# Antibody substitutions against a DUF4362 protein

The target was a DUF4362 domain-containing protein from Desulfitobacteriaceae.

Target sequence: MSLTACSALFPYYSSNKAIENGDVVVSGSKIYNIDKLDKFIDSINRGEKTKVQIDKYNIKNNPAMYIIEFDGKLLSYSFARPSDDDSKDILAGVNPEIEKASREENEDGINYYLTDNRGVKTCIFTVPK

Starting antibody Fv, with each chain numbered sequentially: VH: QVQLQESGPGLVKPSQTLSLTCTVSAYEQSLDDLWNWIRQHPGKGLEWIGYIDYSDTTNYNPSLKSRVTISRDTSKNQFSLKLSSVTAADTAVYYCARADIFDYIDSWGQGTTLTVSS VL: DIQMTQSPSSLSASVGDRVTITCRASQNIYYNLAWYQQKPGKVPKPLIYSASELESGVPSRFSGSGSGTDFTLTISSLQPEDVATYFCHQYSLNQSTFGAGTKLELK

Computed backbone of the complex, before any changes:
């Protein structure tokens, strides 16, 4: 079973279900399945196809869901909020070529970055201190 | 804390294109940020114009959509609004603002007044 | 498109009064509503998000309620510094619409 496709079609995708499916989940102050994000970073740096789903739940327990796929060269982003009725998975305008991925600790916590072939860094996740 | 500052010409003639820029302090590109333009007409309420996200995906107010372009320049920590074919009805205070991924606006710029006058 | 009807358009009250301001959405917006305070000559300031959640630093005399189409901002005991215009803001369905505002003044 696809861990994310079936869940994305429901009007409600609970954080418990997301955790069971192996998504990286932020709910309240807790982060679940962070090892999946570490593996995603490592796979990108080895040039290997990989994907990760990151679900961030607001105070009303509704998710914002990111699916990030790397095909070995190019990145695809999908973003959805199921409560919006018209949520779309669109990586508009640019499919960046990813040069590297990194994990950097600073005063805010541990930040996960993707750096594209233009040198642009995008923060895809922060583990707060 | 992110800080936003609008800049623009102050006065524009009818039929021209208005161009505004928002400079963002401590800008770091993130999946979670929505960069908005909002305006407030004299003596009236607020009107949302649109936003742009990290991937350059835009979402515009349907009533303005045919005249609006929002763009980013991450090398300058800026995002911009262009509104074409302006009329006196476009006279307003223009704000740039940050919203979270749930579209809640948590930070506003200072606002800049734009007057459309012949 | 979603229309927001905010009432009253203006309101006078005394210090200590309970003040209630309402917004009605033309269609179900679930809980996707915020309240903003704009003092004269100032930029809007967020007060409440997700219909009922108080923004950090906002005094506890402010509260929000409602879901679906009917929403209320309440000030339990009006203070002089609460003189402002208040706006509701819906952000459902990838749209953003503001109410027309309620100008709150002291008697």
């Amino acid at each position: 079973m696809s861990l994310t496709a079936c869940s994305a079609l429901f009007p409600y995708y609970s954080s418990n279900k997301a955790i069971e499916n192996g998504d990286v989940v932020v709910s309240g102050s807790k982060i679940y399945n962070i090892d999946k994000l570490d593996k995603f970073i490592d796979s990108i740096n080895r040039g290997e196809k990989t994907k990760v789903q990151i679900d961030k739940y607001n105070i009303k327990n509704n998710p914002a869901m990111y699916i990030i796929e790397f095909d070995g060269k190019l990145l695809s982003y999908s973003f959805a909020r199921p409560s919006d009725d018209d949520s779309k998975d669109i990586l508009a305008g640019v499919n960046p070529e990813i040069e590297k991925a990194s994990r950097e600790e600073n005063e805010d916590g541990i930040n996960y970055y993707l750096t594209d072939n233009r040198g642009v860094k995008t923060c895809i996740f922060t583990v707060p201190k | 804390q992110v800080q936003l500052q609008e800049s623009g010409p102050g006065l524009v003639k009818p039929s021209q294109t208005l161009s505004l820029t928002c400079t963002v302090s401590a800008y770091e590109q993130s999946l979670d940020d929505l960069w908005n333009w909002i305006r407030q007409h004299p003596g009236k309420g607020l009107e949302w114009i649109g936003y742009i996200d990290y991937s350059d995906t835009t979402n515009y107010n349907p009533s303005l959509k045919s005249r609006v372009t929002i763009s980013r320049d991450t090398s300058k920590n800026q995002f911009s609004l262009k509104l074409s074919s302006v009329t006196a009805a476009d006279t307003a205070v223009y704000y740039c603002a940050r919203a979270d991924i749930f579209d809640y606006i948590d930070s506003w710029g200072q606002g800049t007044t734009l007057t459309v006058s012949s | 498109d979603i229309q927001m009807t905010q009432s009253p358009s203006s309101l006078s009250a005394s210090v200590g009064d309970r003040v209630t301001i309402t917004c009605r959405a033309s269609q179900n917006i679930y809980y996707n509503l915020a309240w903003y305070q704009q003092k004269p000559g100032k930029v809007p300031k967020p007060l409440i998000y997700s219909a009922s959640e108080l923004e950090s630093g906002v005094p506890s005399r402010f509260s929000g309620s409602g879901s679906g189409t009917d929403f209320t901002l309440t000030i339990s005991s009006l203070q002089p510094e609460d003189v402002a215009t208040y706006f509701c803001h819906q952000y459902s369905l990838n749209q953003s619409t503001f109410g027309a505002g309620t100008k709150l003044e002291l008697k």

Every structure and outcome here reflects a computer prediction of the interface rather than a laboratory measurement.

Variant 1. Light-chain Tyr30→Arg + Tyr31→Thr replaced neighboring rings in CDR-L1. Tyr30 had grazed target Ser83 and Asp85, while Tyr31 had rested against target Lys60. Predicted affinity was essentially unchanged, and the starting design remained the running best. Arg30 formed a salt bridge and a backbone hydrogen bond with target Asp84, but Thr31 hardly reached Lys60. The new charge pair may have offset the lost packing.

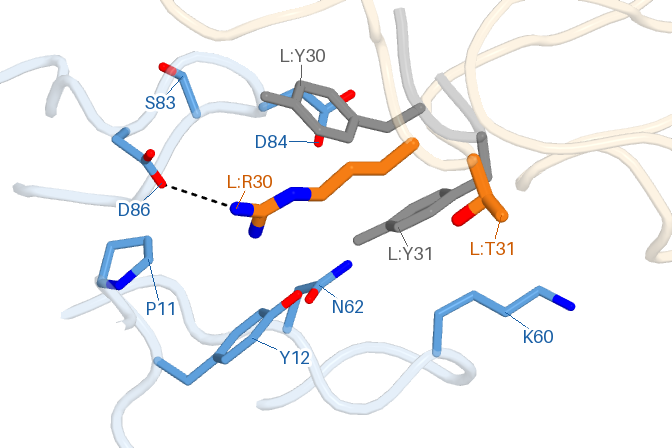
Light-chain Tyr30→Arg + Tyr31→Thr near target Lys60, Ser83 and Asp84, with old side chains gray, new ones orange and target residues blue. Here and below, any dashes link polar atoms that lie close in one sampled model; the text counts only contacts that most of the models share.

Variant 2. Light-chain Ser52→Tyr enlarged a CDR-L2 residue that had hydrogen-bonded to target Lys60. The substitution was computed to be neutral and was not kept. The ring lay against target Ile59 and Lys60, but the hydrogen bond disappeared, as did the salt bridge from light-chain Glu53 to that lysine. Polar contacts seem to have been traded for packing of similar value.

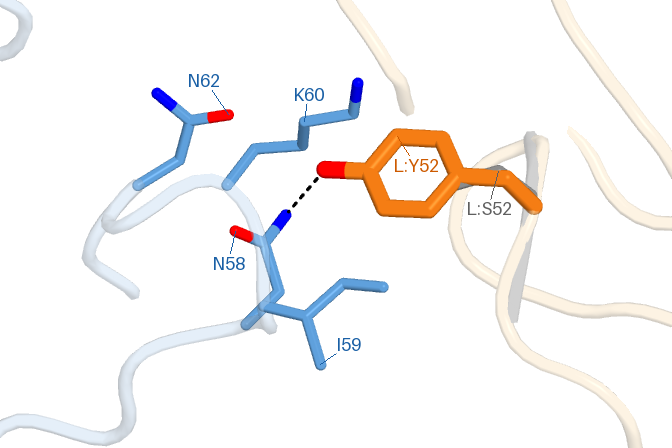
Light-chain Ser52→Tyr near target Ile59 and Lys60, with the old binder overlaid on the new pose.

Variant 3. Heavy-chain Ser55→Tyr + Phe102→Met altered CDR-H2 and CDR-H3. Ser55 had made no consistent contact, whereas Phe102 had nestled among target Asn58, Pro63, Ala64 and Arg81. The pair was predicted to weaken binding greatly and was discarded. The antibody could no longer be placed reliably, leaving no contacts to interpret. Losing the ring at 102 or adding bulk at 55 could each have been responsible.

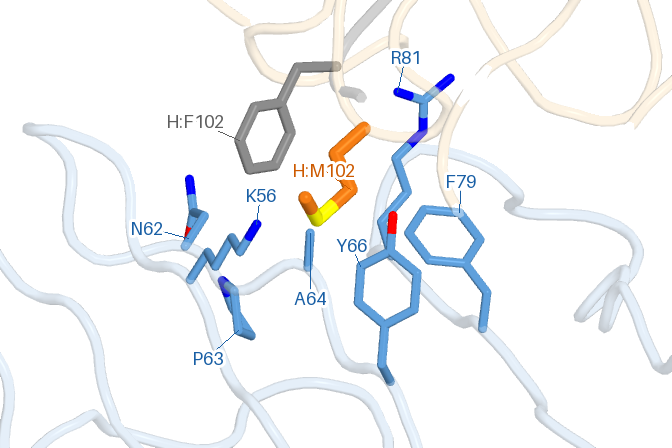
Heavy-chain Phe102→Met with target Pro63, Ala64, Tyr66, Phe79 and Arg81.

Variant 4. Heavy-chain Leu31→Phe + Asp32→Pro changed CDR-H1. Leu31 had touched target Tyr66, Ile68, Tyr77 and Ile124 and paired its backbone with target Cys123. Asp32 had made a salt bridge to target Lys56 and a hydrogen bond to Tyr66. Predicted affinity decreased sharply, and both substitutions were dropped. No trustworthy arrangement emerged. Phenylalanine may have crowded the hydrophobic patch, or proline may have distorted the loop while removing the aspartate's polar contacts.

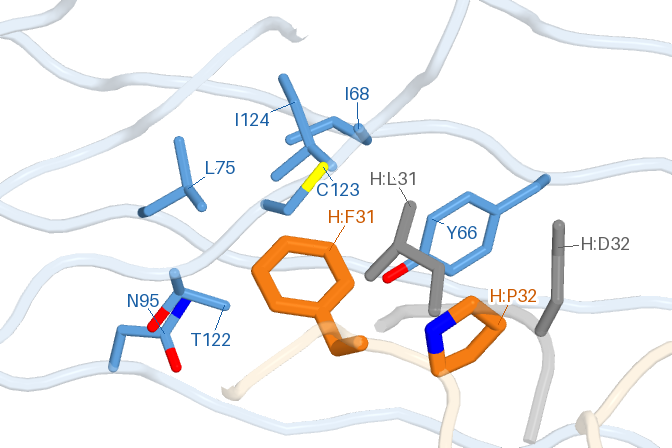
Heavy-chain Leu31→Phe + Asp32→Pro with target Tyr66, Ile68, Cys123 and Ile124.

Variant 5. Heavy-chain Ile101→Val shortened a CDR-H3 residue that had contacted target Ala64, Tyr66 and Phe79, with a backbone hydrogen bond to target Arg81. This was predicted to strengthen binding and became the running best. Valine retained only the contacts with Tyr66 and Phe79. Nearby, heavy-chain Leu31 exchanged target Tyr66 for Phe79, and heavy-chain Phe102 reached Tyr66. The smaller side chain probably let its neighbors settle against these aromatic residues.

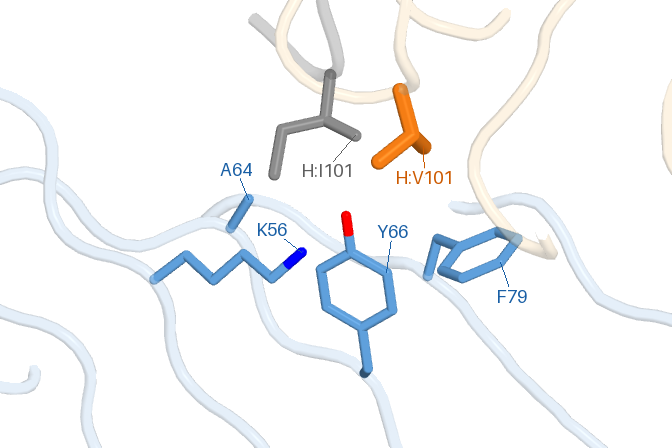
Heavy-chain Ile101→Val beside target Ala64, Tyr66 and Phe79.

Variant 6. Heavy-chain Ser55→Gly + light-chain Asn32→Tyr came next. In the running best, Ser55 had leaned on target Tyr77 and hydrogen-bonded to it through both side chain and backbone, while Asn32 had only brushed target Arg81. Predicted affinity increased, and both substitutions were carried forward. Gly55 kept the backbone bond, Tyr32 lay against Arg81, and light-chain Tyr31 gained a hydrogen bond to target Asn58. Aromatic rings suit arginine's flat charged group, a plausible source of the gain, although glycine's backbone freedom may also have helped.

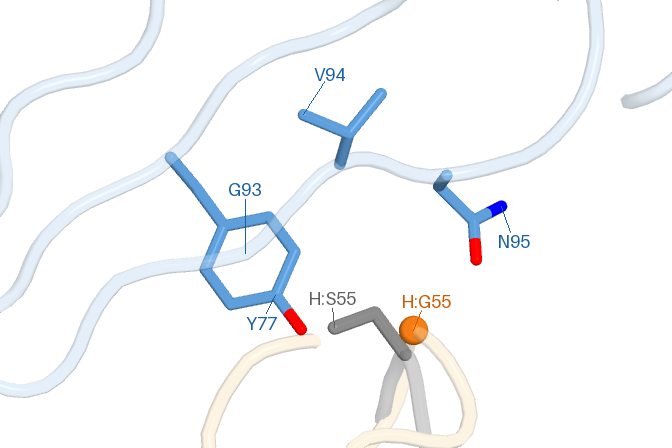
Heavy-chain Ser55→Gly near target Tyr77, Gly93, Val94 and Asn95.

Variant 7. Heavy-chain Tyr51→Leu + Asp53→Glu modified CDR-H2, where Tyr51 had skimmed target Leu91 and Asp53 had hydrogen-bonded to target Tyr77. The combination was computed to be unfavorable and was set aside. Glu53 preserved the hydrogen bond, but Leu51 found no lasting partner. Heavy-chain Leu31, Tyr54 and Phe102 also lost packing against target Phe79, Asn95 and Ala80, respectively. Either the missing ring or the longer acid may have disturbed the surrounding fit.

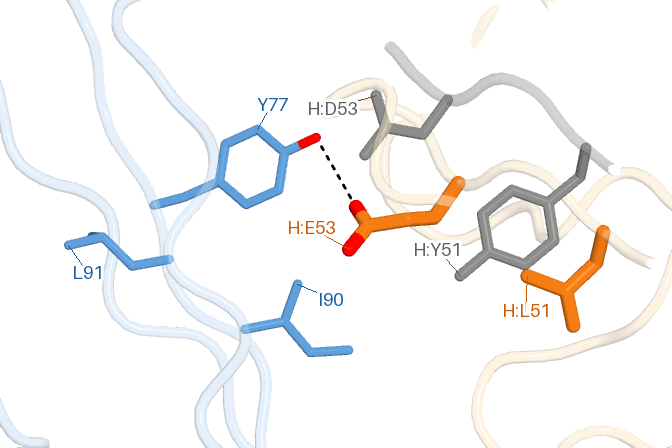
Heavy-chain Tyr51→Leu + Asp53→Glu near target Tyr77, Ile90 and Leu91.

Variant 8. Heavy-chain Val101→Ile + light-chain Leu93→Phe restored the original isoleucine and put a ring in CDR-L3. Val101 had sat against target Phe79 and Leu91, and Leu93 against target Asp89. Predicted affinity decreased, so the running best stood. Ile101 touched target Ala64, Tyr66 and Phe79, and Phe93 met target Asp84 and Asp85. Heavy-chain Leu31 and Phe102 both lost Phe79, consistent with isoleucine crowding its neighbors, though the light-chain substitution could have contributed.

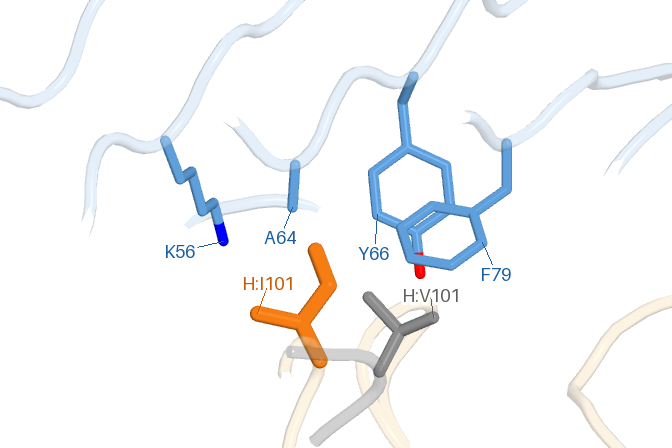
Heavy-chain Val101→Ile near target Ala64, Tyr66 and Phe79, with the old binder superimposed on the new pose.

Variant 9. Heavy-chain Leu34→Gly + light-chain Tyr30→Trp replaced residues that had made only glancing contact with target Leu91 and Asp84, respectively. The pair was computed to be strongly unfavorable and was not retained. The antibody adopted a different pose in which neither new residue held a stable contact. Such faint original contacts do not explain the loss, but removing leucine might have deprived CDR-H1 of internal support.

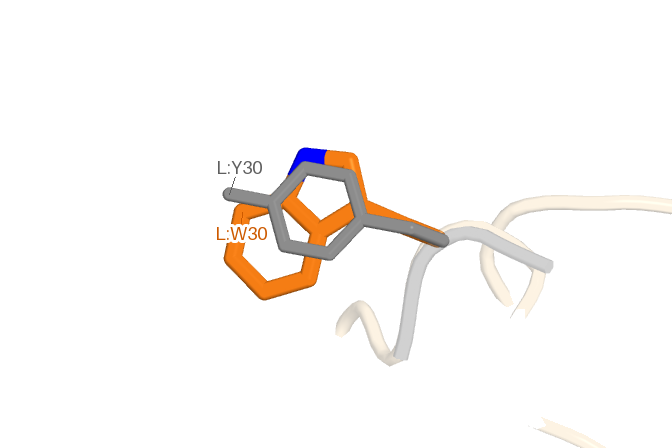
Light-chain Tyr30→Trp, with the old binder overlaid on the new pose and no target residue near enough to draw.

Variant 10. Heavy-chain Thr57→His changed a CDR-H2 residue that had lightly touched target Ala92 and Gly93. It was predicted to weaken binding and was dropped. Histidine made no persistent contact, and the pose shifted. Heavy-chain Gly55 lost its backbone bond to target Tyr77, and heavy-chain Leu31 left target Phe79. The ring may have fitted poorly where a compact, branched side chain had sat.

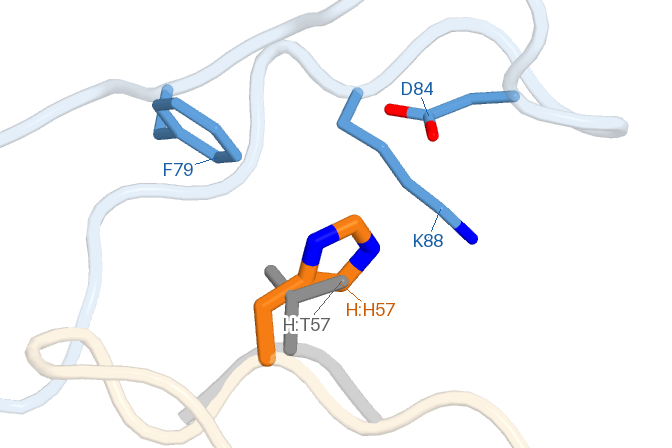
Heavy-chain Thr57→His with target Phe79, Asp84 and Lys88, the old binder laid over the new pose.

Variant 11. Light-chain Tyr32→Gln removed the ring that had rested on target Arg81. Predicted affinity decreased, and tyrosine stayed. Glutamine did not engage the target consistently, and the antibody shifted, losing a hydrogen bond from heavy-chain Ser30 to the backbone of target Cys123. This single substitution suggested that the ring helped hold the pose in a way a flexible amide could not.

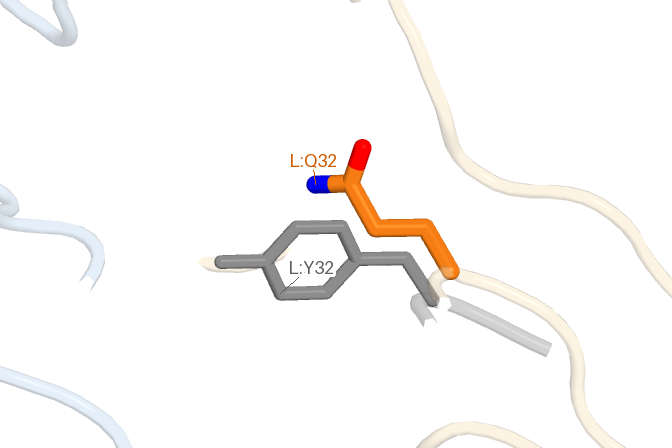
Light-chain Tyr32→Gln, with the old binder superimposed on the new pose and no target residue within drawing range.

Variant 12. Heavy-chain Tyr54→Asn shrank a CDR-H2 residue that had lain against target Tyr77, Asn95 and Thr122 and hydrogen-bonded to Asn95. The substitution was computed to be unfavorable and was rejected. Asparagine managed only a faint contact with Asn95, although heavy-chain Leu31 picked up Thr122. A small polar group apparently could not replace the ring's broad surface.

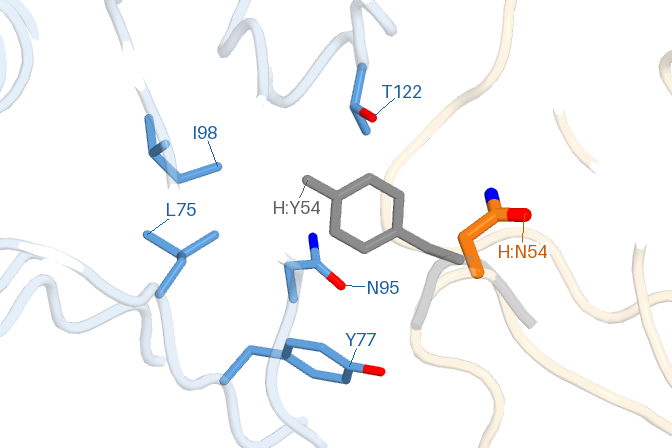
Heavy-chain Tyr54→Asn among target Tyr77, Asn95 and Thr122.

Variant 13. Heavy-chain Tyr54→Gln + light-chain Leu93→Tyr replaced the same tyrosine, which had spanned target Tyr77, Asn95 and Thr122, along with the leucine beside target Asp89. Predicted affinity decreased steeply, leaving the running best in place. Gln54 merely grazed Tyr77 and Asn95, and Tyr93 met target Ser83. The pose shifted, breaking CDR-H1 hydrogen bonds to target Thr122 and Cys123. An amide again seemed a poor replacement at 54, and a ring at 93 may have added to the cost.

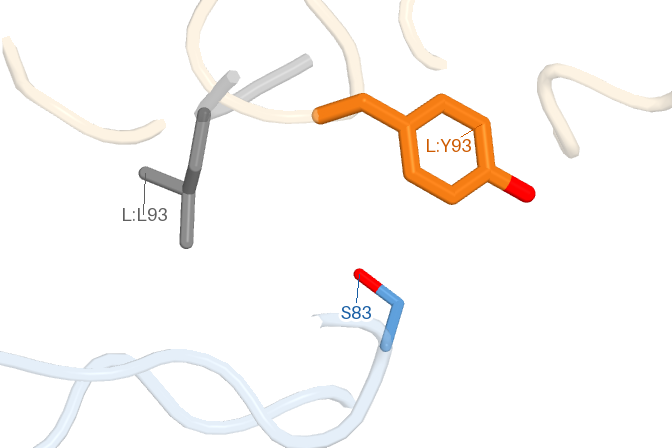
Light-chain Leu93→Tyr near target Ser83, with the old binder overlaid on the new pose.

Variant 14. Heavy-chain Thr57→Val + light-chain Tyr31→Glu swapped a hydroxyl for a methyl and a ring for an acid. Thr57 had brushed target Ala92 and Gly93. Tyr31 had hydrogen-bonded to target Asn58 and Asn62 and leaned on target Lys60 and Asn62. The pair was predicted to strengthen binding and became the running best. Val57 added light contacts with target Tyr77 and Leu91, Glu31 preserved the hydrogen bonds and the Lys60 contact, and light-chain Tyr30 gained a hydrogen bond to target Asp84. Valine's compact, nonpolar shape or glutamate's charge near the lysine could explain the gain, though no salt bridge appeared and neither substitution was tested alone.

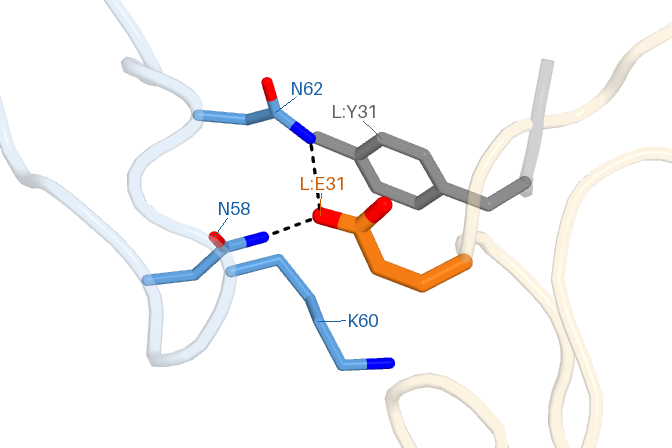
Light-chain Tyr31→Glu beside target Asn58, Lys60 and Asn62.

Variant 15. Heavy-chain Glu28→Val replaced a CDR-H1 acid that had rested against target Tyr113 and hydrogen-bonded to it. Predicted affinity decreased, so glutamate was retained. Valine touched target Tyr113 and Lys121, but its side chain could not form the hydrogen bond. Light-chain hydrogen bonds to target Asp84 and Asp89 also vanished. Nonpolar contact probably did not make up for these polar losses.

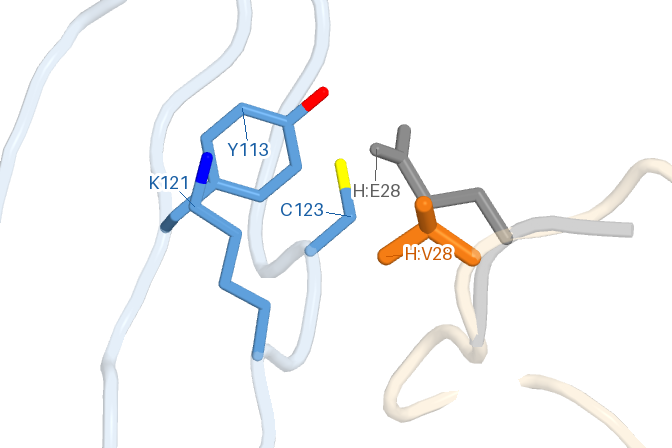
Heavy-chain Glu28→Val near target Tyr113, Lys121 and Cys123.

The overall best was variant 14, carrying heavy-chain Ser55→Gly + Thr57→Val + Ile101→Val and light-chain Tyr31→Glu + Asn32→Tyr. Its predicted affinity was far higher than the starting design's, and its interface was modelled with confidence.

Final sequence: VH: QVQLQESGPGLVKPSQTLSLTCTVSAYEQSLDDLWNWIRQHPGKGLEWIGYIDYGDVTNYNPSLKSRVTISRDTSKNQFSLKLSSVTAADTAVYYCARADVFDYIDSWGQGTTLTVSS VL: DIQMTQSPSSLSASVGDRVTITCRASQNIYEYLAWYQQKPGKVPKPLIYSASELESGVPSRFSGSGSGTDFTLTISSLQPEDVATYFCHQYSLNQSTFGAGTKLELK

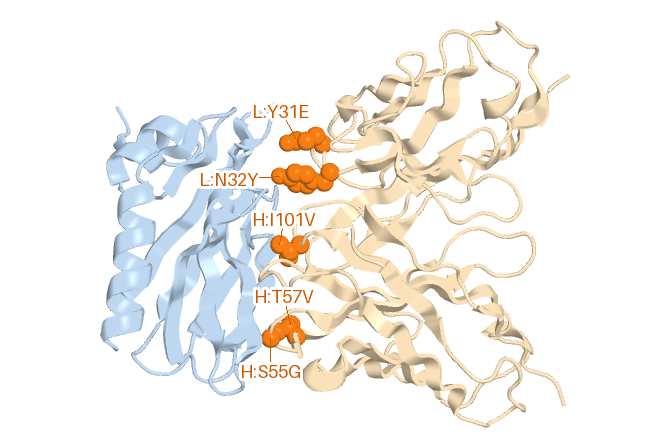
The whole final complex, with the target pale blue, the binder pale orange and side chains that differ from the start as orange spheres.

The predictions favored a hydrophobic core of heavy-chain Leu31, Val101 and Phe102 around target Phe79, with valine preferred to isoleucine at 101. Alongside it, heavy-chain Gln29 and Leu31 paired their backbones with target Cys123. Aromatic rings were preferred at heavy-chain 54, against target Tyr77, Asn95 and Thr122, and at light-chain 32, against target Arg81. Heavy-chain 28 did better with a hydrogen-bonding acid for target Tyr113. Glycine at heavy-chain 55, valine at heavy-chain 57 and glutamate at light-chain 31 were also favored, though only as members of pairs.

The predictions argued against amides in place of the rings at heavy-chain 54 and light-chain 32, histidine at heavy-chain 57, and valine at heavy-chain 28. Less certainly, because the substitutions came in pairs, they favored keeping rings out of light-chain 93 and leaving heavy-chain Leu31, Asp32, Leu34 and Phe102 intact.